# Pairing a nanobody loop with a strand of a bacterial UPF0033 domain

A strand is an awkward thing to bind. Its backbone can pair with another strand, but its side chains alternate in character, so a loop lying along it must satisfy greasy and charged neighbours in quick succession. That is the problem here. The target is a UPF0033 domain-containing protein from bacteria, and the binder is a nanobody that reaches it mainly through CDR3. Every structure and every binding outcome below was computed, not measured; the effects are plausible, but they remain predictions.

Target sequence: MSSQVIEIDCRGLLCPEPVIRVRKVLEQIEKGTVVAFVDAGAPKENVSRMAKSMGYYVEIEQIEDGFKITIKK

Starting nanobody: QVQLVESGGGLVQAGGSLRLSCAASGSDSDYYGDGWYRQAPGKQRELVATIDKYGHTRYADSVKGRFTISRDNAKNTVYLQMNSLKPEDTAVYYCRHREREGPVLISYWGQGTQVTVSS

The predicted pose of the binder on its target:
Amino acid sequence: MSSQVIEIDCRGLLCPEPVIRVRKVLEQIEKGTVVAFVDAGAPKENVSRMAKSMGYYVEIEQIEDGFKITIKK
Amino acid sequence: QVQLVESGGGLVQAGGSLRLSCAASGSDSDYYGDGWYRQAPGKQRELVATIDKYGHTRYADSVKGRFTISRDNAKNTVYLQMNSLKPEDTAVYYCRHREREGPVLISYWGQGTQVTVSS
């Protein structure tokens, strides 16, 4: 798998910014891993749902100040 | 899309020097800063050095006076000059390049380059 990891820190952002920003990055990559950080359940669900609809695998980990969402094909 | 090319690693004798390079291409967002991190087997990744968009630098205590981070803005390239190398510096070194795009901070990580310091 590709060597590059891209992290996007969306903590503190209001809906719909986390989905918009993560989708933009996903539309620009062909390979690699995107990791998004969010601080609430709604953005966690919305980002996950959007990424899955684009054909990505999604893993979610709860962390101290929110959620870490790992997105890859 | 930003792509990173890391180079400069390898095997060197203790007391020697190496210079790591990390060139970023495809940037279309505002530069925020660069950093070098390292990870030895069985250990967590640790900060080595950072440089921000204003040129302010920070160093881990274990490398102060021996390592120097610098940046060529025209080439969008960050360097780590590593002098007086010790076996304890043996690790995989990772470049982290950061850009701000609107309200988000985006970090790009290199694939890593091995540095091995023999006694």
């Amino acid at each position: 798998m590709s060597s590059q990891v891209i992290e996007i820190d969306c903590r503190g952002l209001l809906c719909p910014e986390p989905v918009i920003r993560v989708r933009k990055v996903l539309e620009q990559i062909e390979k690699g891993t995107v990791v998004a950080f969010v601080d609430a359940g709604a953005p966690k669900e919305n980002v996950s749902r959007m990424a899955k609809s684009m054909g990505y695998y999604v893993e979610i980990e709860q962390i101290e100040d929110g959620f870490k969402i790992t997105i890859k094909k | 899309q930003v792509q990173l090319v890391e180079s400069g690693g390898g095997l060197v004798q203790a007391g020697g020097s190496l210079r790591l390079s990390c060139a970023a291409s495809g940037s279309d967002s505002d530069y925020y800063g660069d950093g070098w991190y390292r990870q030895a087997p069985g250990k967590q990744r640790e900060l080595v050095a950072t440089i921000d968009k204003y040129g302010h630098t920070r160093y881990a205590d274990s490398v102060k006076g021996r390592f120097t981070i610098s940046r060529d803005n025209a080439k969008n390239t960050v360097y780590l000059q590593m002098n007086s190398l010790k076996p304890e510096d043996t690790a995989v070194y990772y470049c982290r390049h950061r850009e701000r795009e609107g309200p988000v901070l985006i970090s790009y990580w290199g694939q890593g380059t091995q540095v091995t310091v023999s006694s």

Residues are numbered sequentially along each chain, not by an antibody scheme.

## The site and the starting loop

The target strand runs through Val5, Ile6, Glu7, Ile8 and Asp9, with Arg21 and Lys24 on a neighbouring helix. In the starting model, the nanobody's Leu105, Ser107 and Trp109 paired backbone to backbone with target Asp9, Glu7 and Val5. Between them, binder Val104 lay against Ile8 and Arg21, and Tyr108 covered Ile6. Binder Glu101 formed a salt bridge with Lys24, and Pro103 rested on Leu13 and Arg21.

## CDR3 side chains over Ile6, Ile8 and Asp9

The first design carried Tyr108Ser, and its predicted affinity decreased. Tyr108 had covered target Ile6; Ser108 made only slight contact with Gln4, Val5 and Ile6. The likely reason is that a small polar side chain gives a greasy isoleucine much less to hold than an aromatic ring does. The starting nanobody remained the working design.

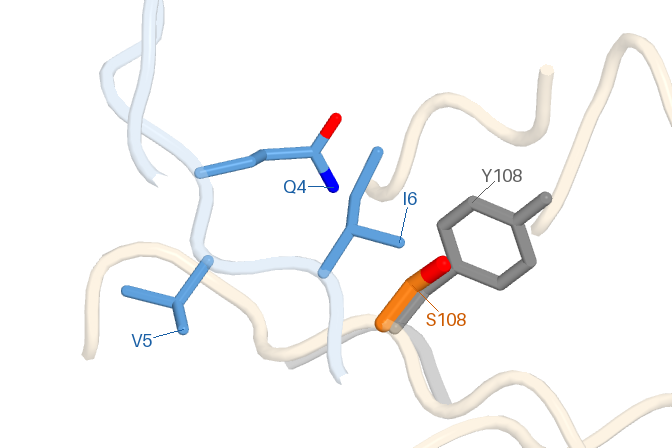
Close-up of Tyr108Ser, with the old side chain in gray, the new one in orange and target residues Gln4, Val5 and Ile6 in blue. Only one of the repeated predictions is pictured each time, with dashes for its possible hydrogen bonds; the text goes by what most predictions agree on, which may be fewer bonds.

Next came Ile106Phe, whose predicted effect was positive. Ile106 had only grazed Ile6, Glu7, Ile8 and Val25 of the target, while Phe106 settled firmly against Ile8, perhaps because its larger aromatic face suits that greasy residue. Elsewhere, binder Arg96 gained a salt bridge with Glu7, and the backbone of Glu101 gained a hydrogen bond to Arg21. In exchange, Val104 lost its contact with Ile8, and Pro103 its contact with Arg21. This became the working design.

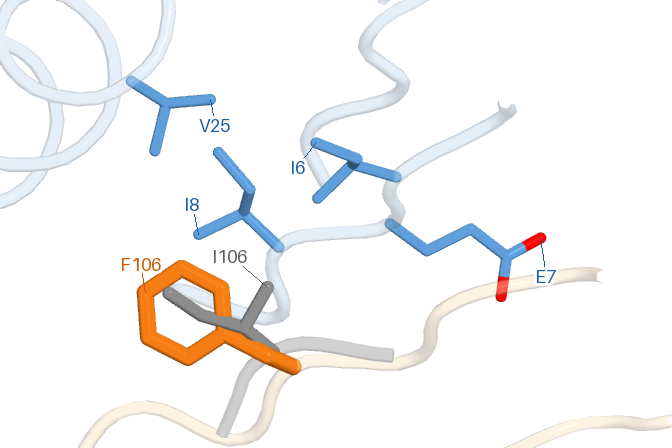
Close-up of Ile106Phe beside target residues Ile6, Glu7, Ile8 and Val25.

Leu105Phe was then tried on the new working design and was predicted to be harmless, leaving affinity about the same. Both residues paired with target Asp9 through the backbone, and neither side chain made a steady contact. That would explain why swapping one greasy side chain for another mattered so little. Leu105 was kept.

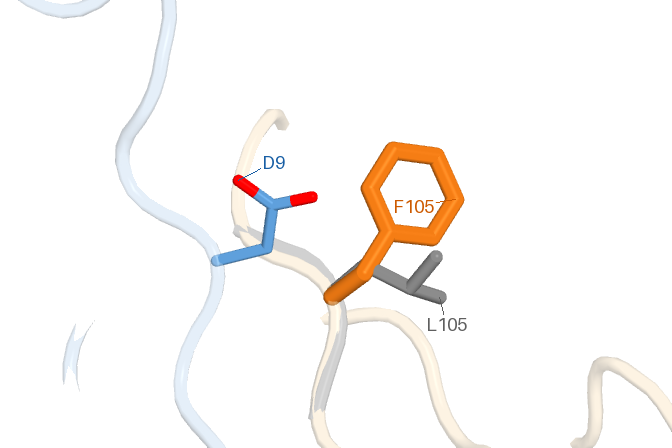
Close-up of Leu105Phe beside target residue Asp9.

## The CDR3 strand from 103 to 108

A double substitution, Val104Arg with Ser107His, was predicted to be very harmful. Val104 had been lying against target Arg21, and Ser107 had paired with and touched Glu7. The model no longer placed the new loop reliably, so its contacts cannot be read. An arginine facing Arg21 would bring like charges together, which may have contributed, but the pair does not show which change did the damage. The working design stood.

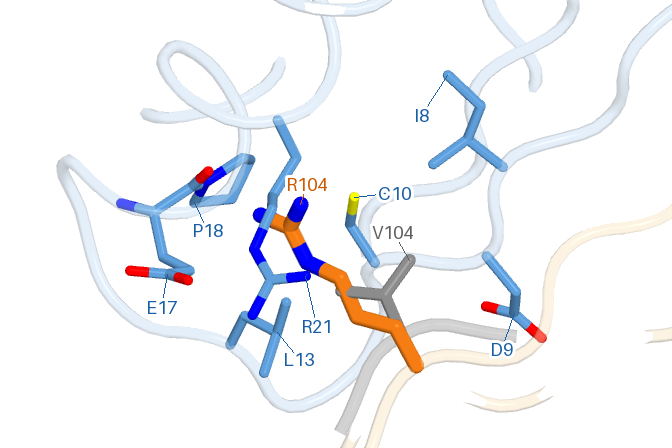
Close-up of Val104Arg, laid onto the earlier design's pose, with target residues Ile8, Asp9, Cys10, Leu13, Glu17, Pro18 and Arg21.

Leu105Arg, Phe106Ser and Tyr108Ile were made together, and predicted affinity decreased sharply. Before the change, Phe106 and Tyr108 had covered target Ile8 and Ile6, and Leu105 had paired with Asp9; afterwards, no trustworthy placement emerged. Losing both aromatic rings at once plausibly weakened the hold on the two isoleucines, though the three changes cannot be separated. The working design was unchanged.

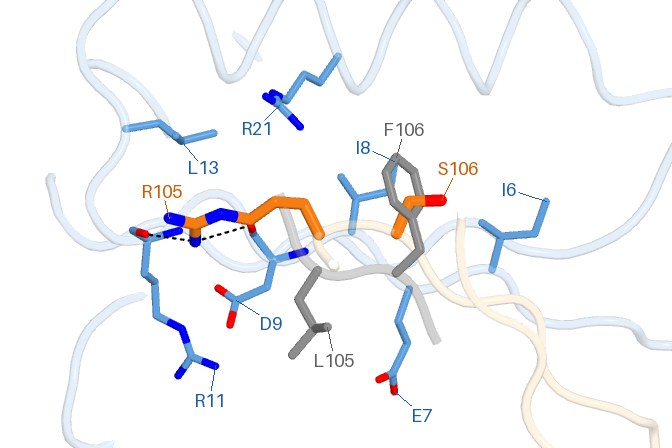
Close-up of Leu105Arg and Phe106Ser with target residues Ile6, Glu7, Ile8, Asp9, Arg11, Leu13 and Arg21.

Phe106Trp, a single substitution, also had a strongly negative predicted effect. Phe106 had rested on target Ile8, and with tryptophan the model lost its reliable pose. Both residues are aromatic and greasy, so size is the likelier problem: the bulkier ring system may not fit. Phe106 stayed.

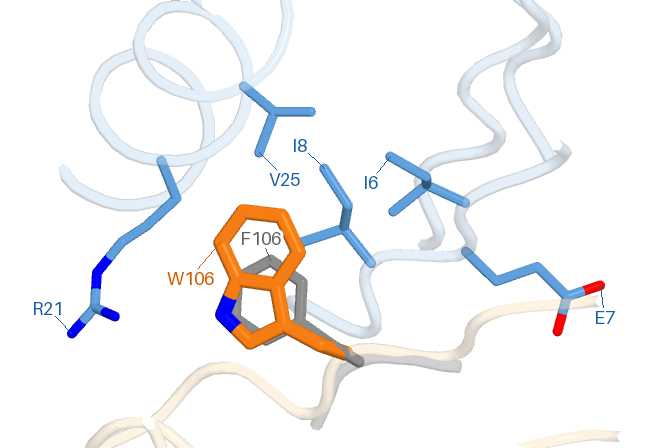
Close-up of Phe106Trp, laid onto the earlier design's pose, with target residues Ile6, Glu7, Ile8, Arg21 and Val25.

The next design combined Val104Lys, Ser107Tyr and Tyr108Arg, and it was predicted to be far worse than the working design. The old residues had met target Arg21, Glu7 and Ile6 respectively, and the new ones had no dependable placement. Lysine near Arg21 and arginine over Ile6 both look like poor matches of charge and polarity, but the blame cannot be divided among the three. Nothing was carried forward.

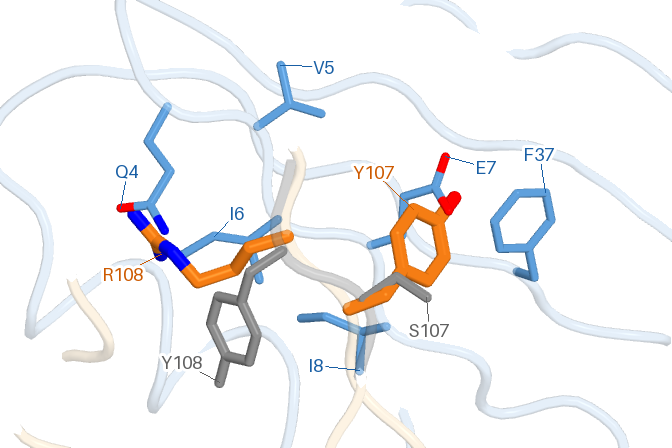
Close-up of Ser107Tyr and Tyr108Arg, laid onto the earlier design's pose, with target residues Gln4, Val5, Ile6, Glu7, Ile8 and Phe37.

Val104Tyr tested position 104 alone, and predicted affinity decreased greatly. Valine had lain against target Arg21; with tyrosine, the predicted pose was no longer reliable. Since tyrosine brings no charge, its bulk is the simplest suspect. Val104 was retained.

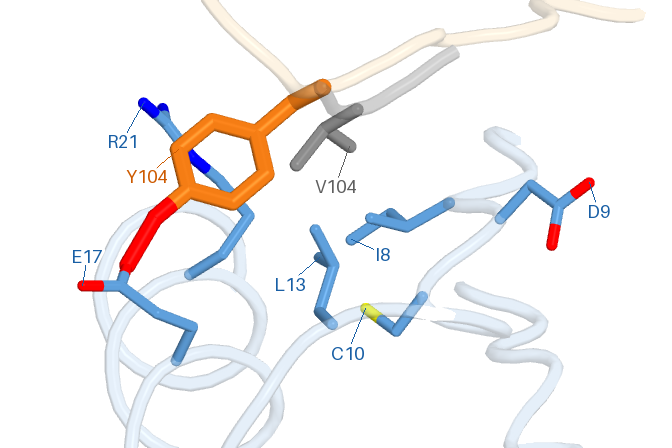
Close-up of Val104Tyr with target residues Ile8, Asp9, Cys10, Leu13, Glu17 and Arg21.

Pro103Ile and Tyr108Ile, made together, were predicted to be very harmful. Pro103 had touched target Leu13 and Tyr108 had covered Ile6, and neither replacement could be placed with confidence. Isoleucine is greasy but lacks tyrosine's broad ring, which may matter over Ile6; the part played by position 103 is unknown. The working design held.

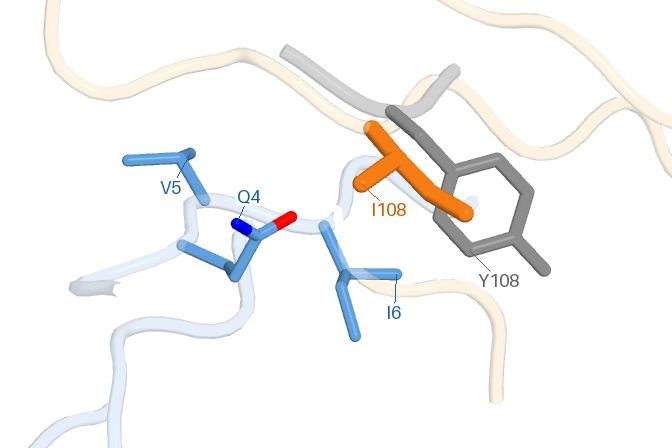
Close-up of Tyr108Ile with target residues Gln4, Val5 and Ile6.

Val104Met with Leu105Met also caused a large predicted loss, this time with a readable interface. Met104 reached target Ile8, Leu13 and Arg21, where Val104 had met only Arg21. Met105 kept the backbone pairing with Asp9, and Phe106 gained contact with Val25. The one listed loss was the hydrogen bond from the Glu101 backbone to Arg21. These contacts do not account for so large a drop, and both methionines were discarded.

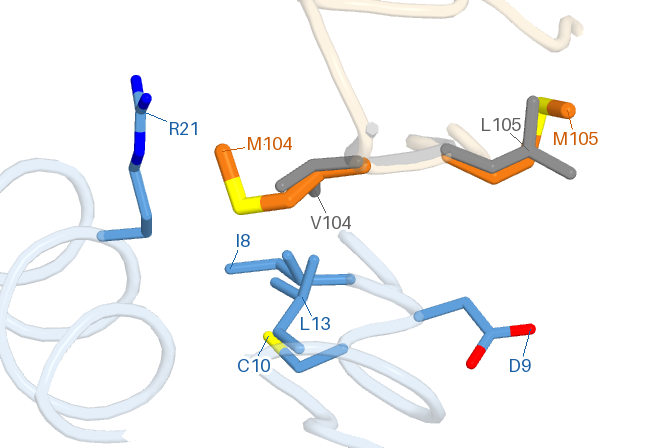
Close-up of Val104Met and Leu105Met with target residues Ile8, Asp9, Cys10, Leu13 and Arg21.

Pro103Asp, Phe106His and Ser107Tyr formed another triple, and its predicted effect was strongly negative. The original residues had met target Leu13, Ile8 and Glu7; the new loop had no reliable pose. Aspartate and histidine are more polar than the residues they replaced, a doubtful match for Leu13 and Ile8, but no single change can be blamed. The working design still carried only Ile106Phe.

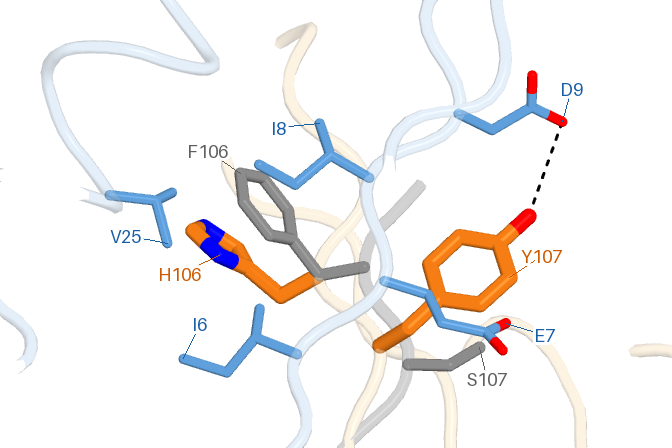
Close-up of Ser107Tyr and Phe106His with target residues Ile6, Glu7, Ile8, Asp9 and Val25.

## CDR2 and the Asp9 end of CDR3

Tyr54Gly in CDR2 was paired with Leu105Arg in CDR3, and predicted affinity increased. Position 54 had no steady contact with the target before or after. Arg105 kept the backbone pairing with target Asp9 and added a salt bridge to it, as expected of opposite charges. That bridge may have helped, but the pair does not isolate it. Both substitutions entered the working design.

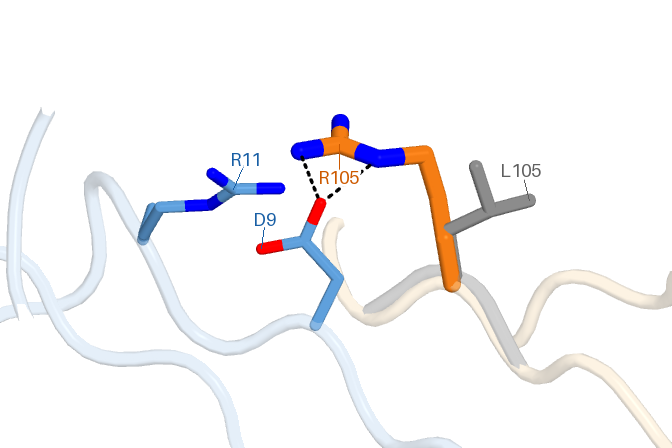
Close-up of Leu105Arg with target residues Asp9 and Arg11.

Phe106Leu and Ser107Thr followed, and together they were predicted to be very harmful. Yet Leu106 still touched target Ile8, and Thr107 kept both its backbone pairing and its contact with Glu7. The salt bridge from Arg96 to Glu7 disappeared, as did a contact between Gln1 and Ile6, while Glu101 gained a salt bridge with Lys24. Leucine's lack of an aromatic ring may be part of the story, but the contacts do not explain the size of the loss. Neither change was kept.

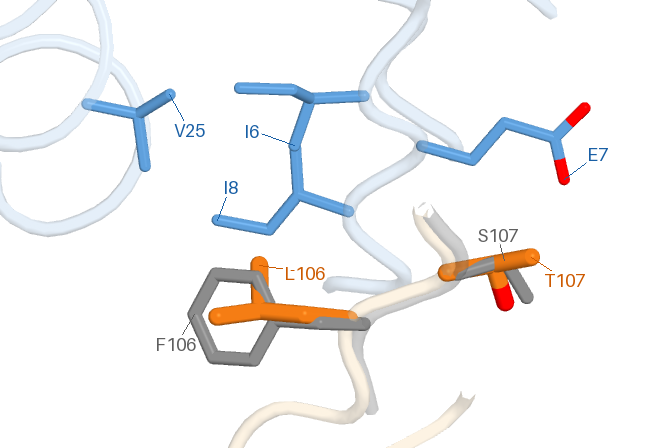
Close-up of Phe106Leu and Ser107Thr with target residues Ile6, Glu7, Ile8 and Val25.

Arg105Lys was predicted to be harmless, with affinity about the same. Lys105 kept the backbone pairing with target Asp9 but lost arginine's salt bridge, and the bridge between Arg96 and Glu7 went too. The model therefore seemed to place little weight on these charged contacts, a caution against crediting the Asp9 bridge for the earlier gain. Arg105 remained.

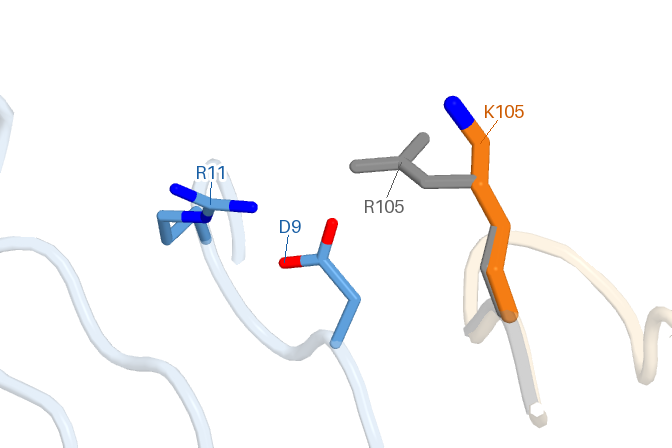
Close-up of Arg105Lys with target residues Asp9 and Arg11.

## CDR2 and the Arg21 contact

Lys53Gly, Arg58Lys and Glu101Asp were introduced together, and the predicted effect was positive. Positions 53 and 58 in CDR2 had no steady target contact in either version. At position 101, the salt bridge with target Arg21 survived the change, since aspartate carries the same negative charge as glutamate. The contacts therefore do not show where the gain arose. All three joined the working design.

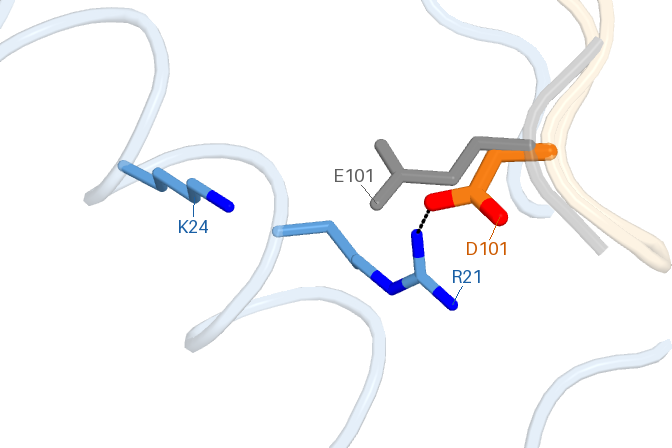
Close-up of Glu101Asp with target residues Arg21 and Lys24.

Asp101Glu, Arg105Phe and Ser107Thr were then combined, and predicted affinity decreased sharply. Glu101 kept the salt bridge with target Arg21, and both Phe105 and Thr107 kept their backbone pairings. Only the side-chain contacts of Arg105 with Asp9 were lost. That seems too little to explain the result, given how harmless Arg105Lys had looked, and the cause stays open. The previous working design was retained.

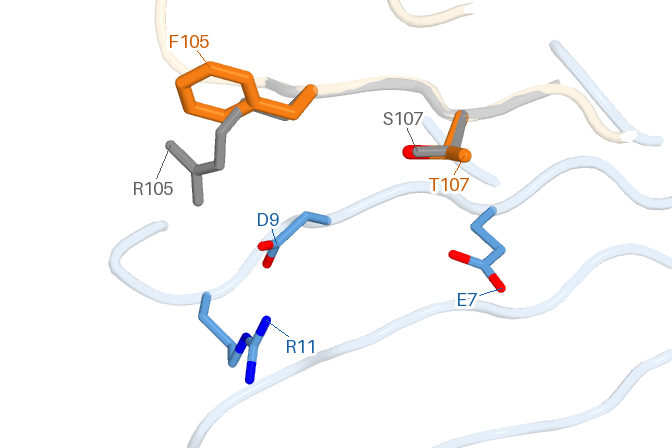
Close-up of Arg105Phe and Ser107Thr with target residues Glu7, Asp9 and Arg11.

## The finished interface

The best design overall was therefore the one that took in Lys53Gly, Arg58Lys and Glu101Asp on top of Ile106Phe, Tyr54Gly and Leu105Arg. Its predicted affinity was far better than that of the starting nanobody, and its modelled interface was confident.

Final nanobody: QVQLVESGGGLVQAGGSLRLSCAASGSDSDYYGDGWYRQAPGKQRELVATIDGGGHTKYADSVKGRFTISRDNAKNTVYLQMNSLKPEDTAVYYCRHRERDGPVRFSYWGQGTQVTVSS

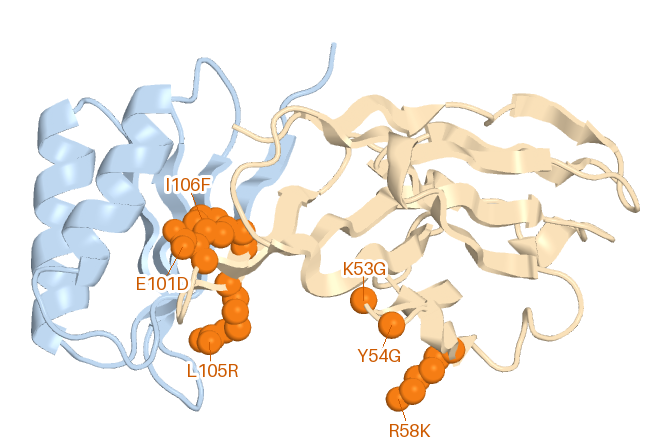
The whole final complex, with the target in pale blue, the binder in pale orange and the side chains that differ from the start shown as orange spheres.

## What this target wants from a binder

The predictions favor a CDR3 that pairs with the target strand through the backbones of 105, 107 and 109, opposite Asp9, Glu7 and Val5. Pairing alone was not enough, though, as several designs kept it and still fell sharply.

Between those positions, they favor aromatic side chains of the right size. Phenylalanine at 106 suited Ile8 better than isoleucine did, and tryptophan there was strongly disfavored. Tyrosine at 108 suited Ile6, and serine was worse. Leucine, serine and histidine at 106, and isoleucine and arginine at 108, appeared only in losing combinations, so their individual costs are unknown.

Position 104, beside Arg21, is best left as a compact valine. Tyrosine failed there alone, and methionine, lysine and arginine failed in company. Ser107 and Pro103 are also safer kept, with less certainty, because their replacements were never tested singly.

Position 105 was the tolerant one: its side chain could be greasy or positively charged at little predicted cost, though arginine arrived in a design that improved. An acidic residue at 101 kept a salt bridge with Arg21, and the best design used aspartate. The CDR2 changes touched nothing steadily, so their share in the gains remains unresolved. Above all, the predictions advise against bulk at 104 and 106, and against giving up the aromatic ring at 108.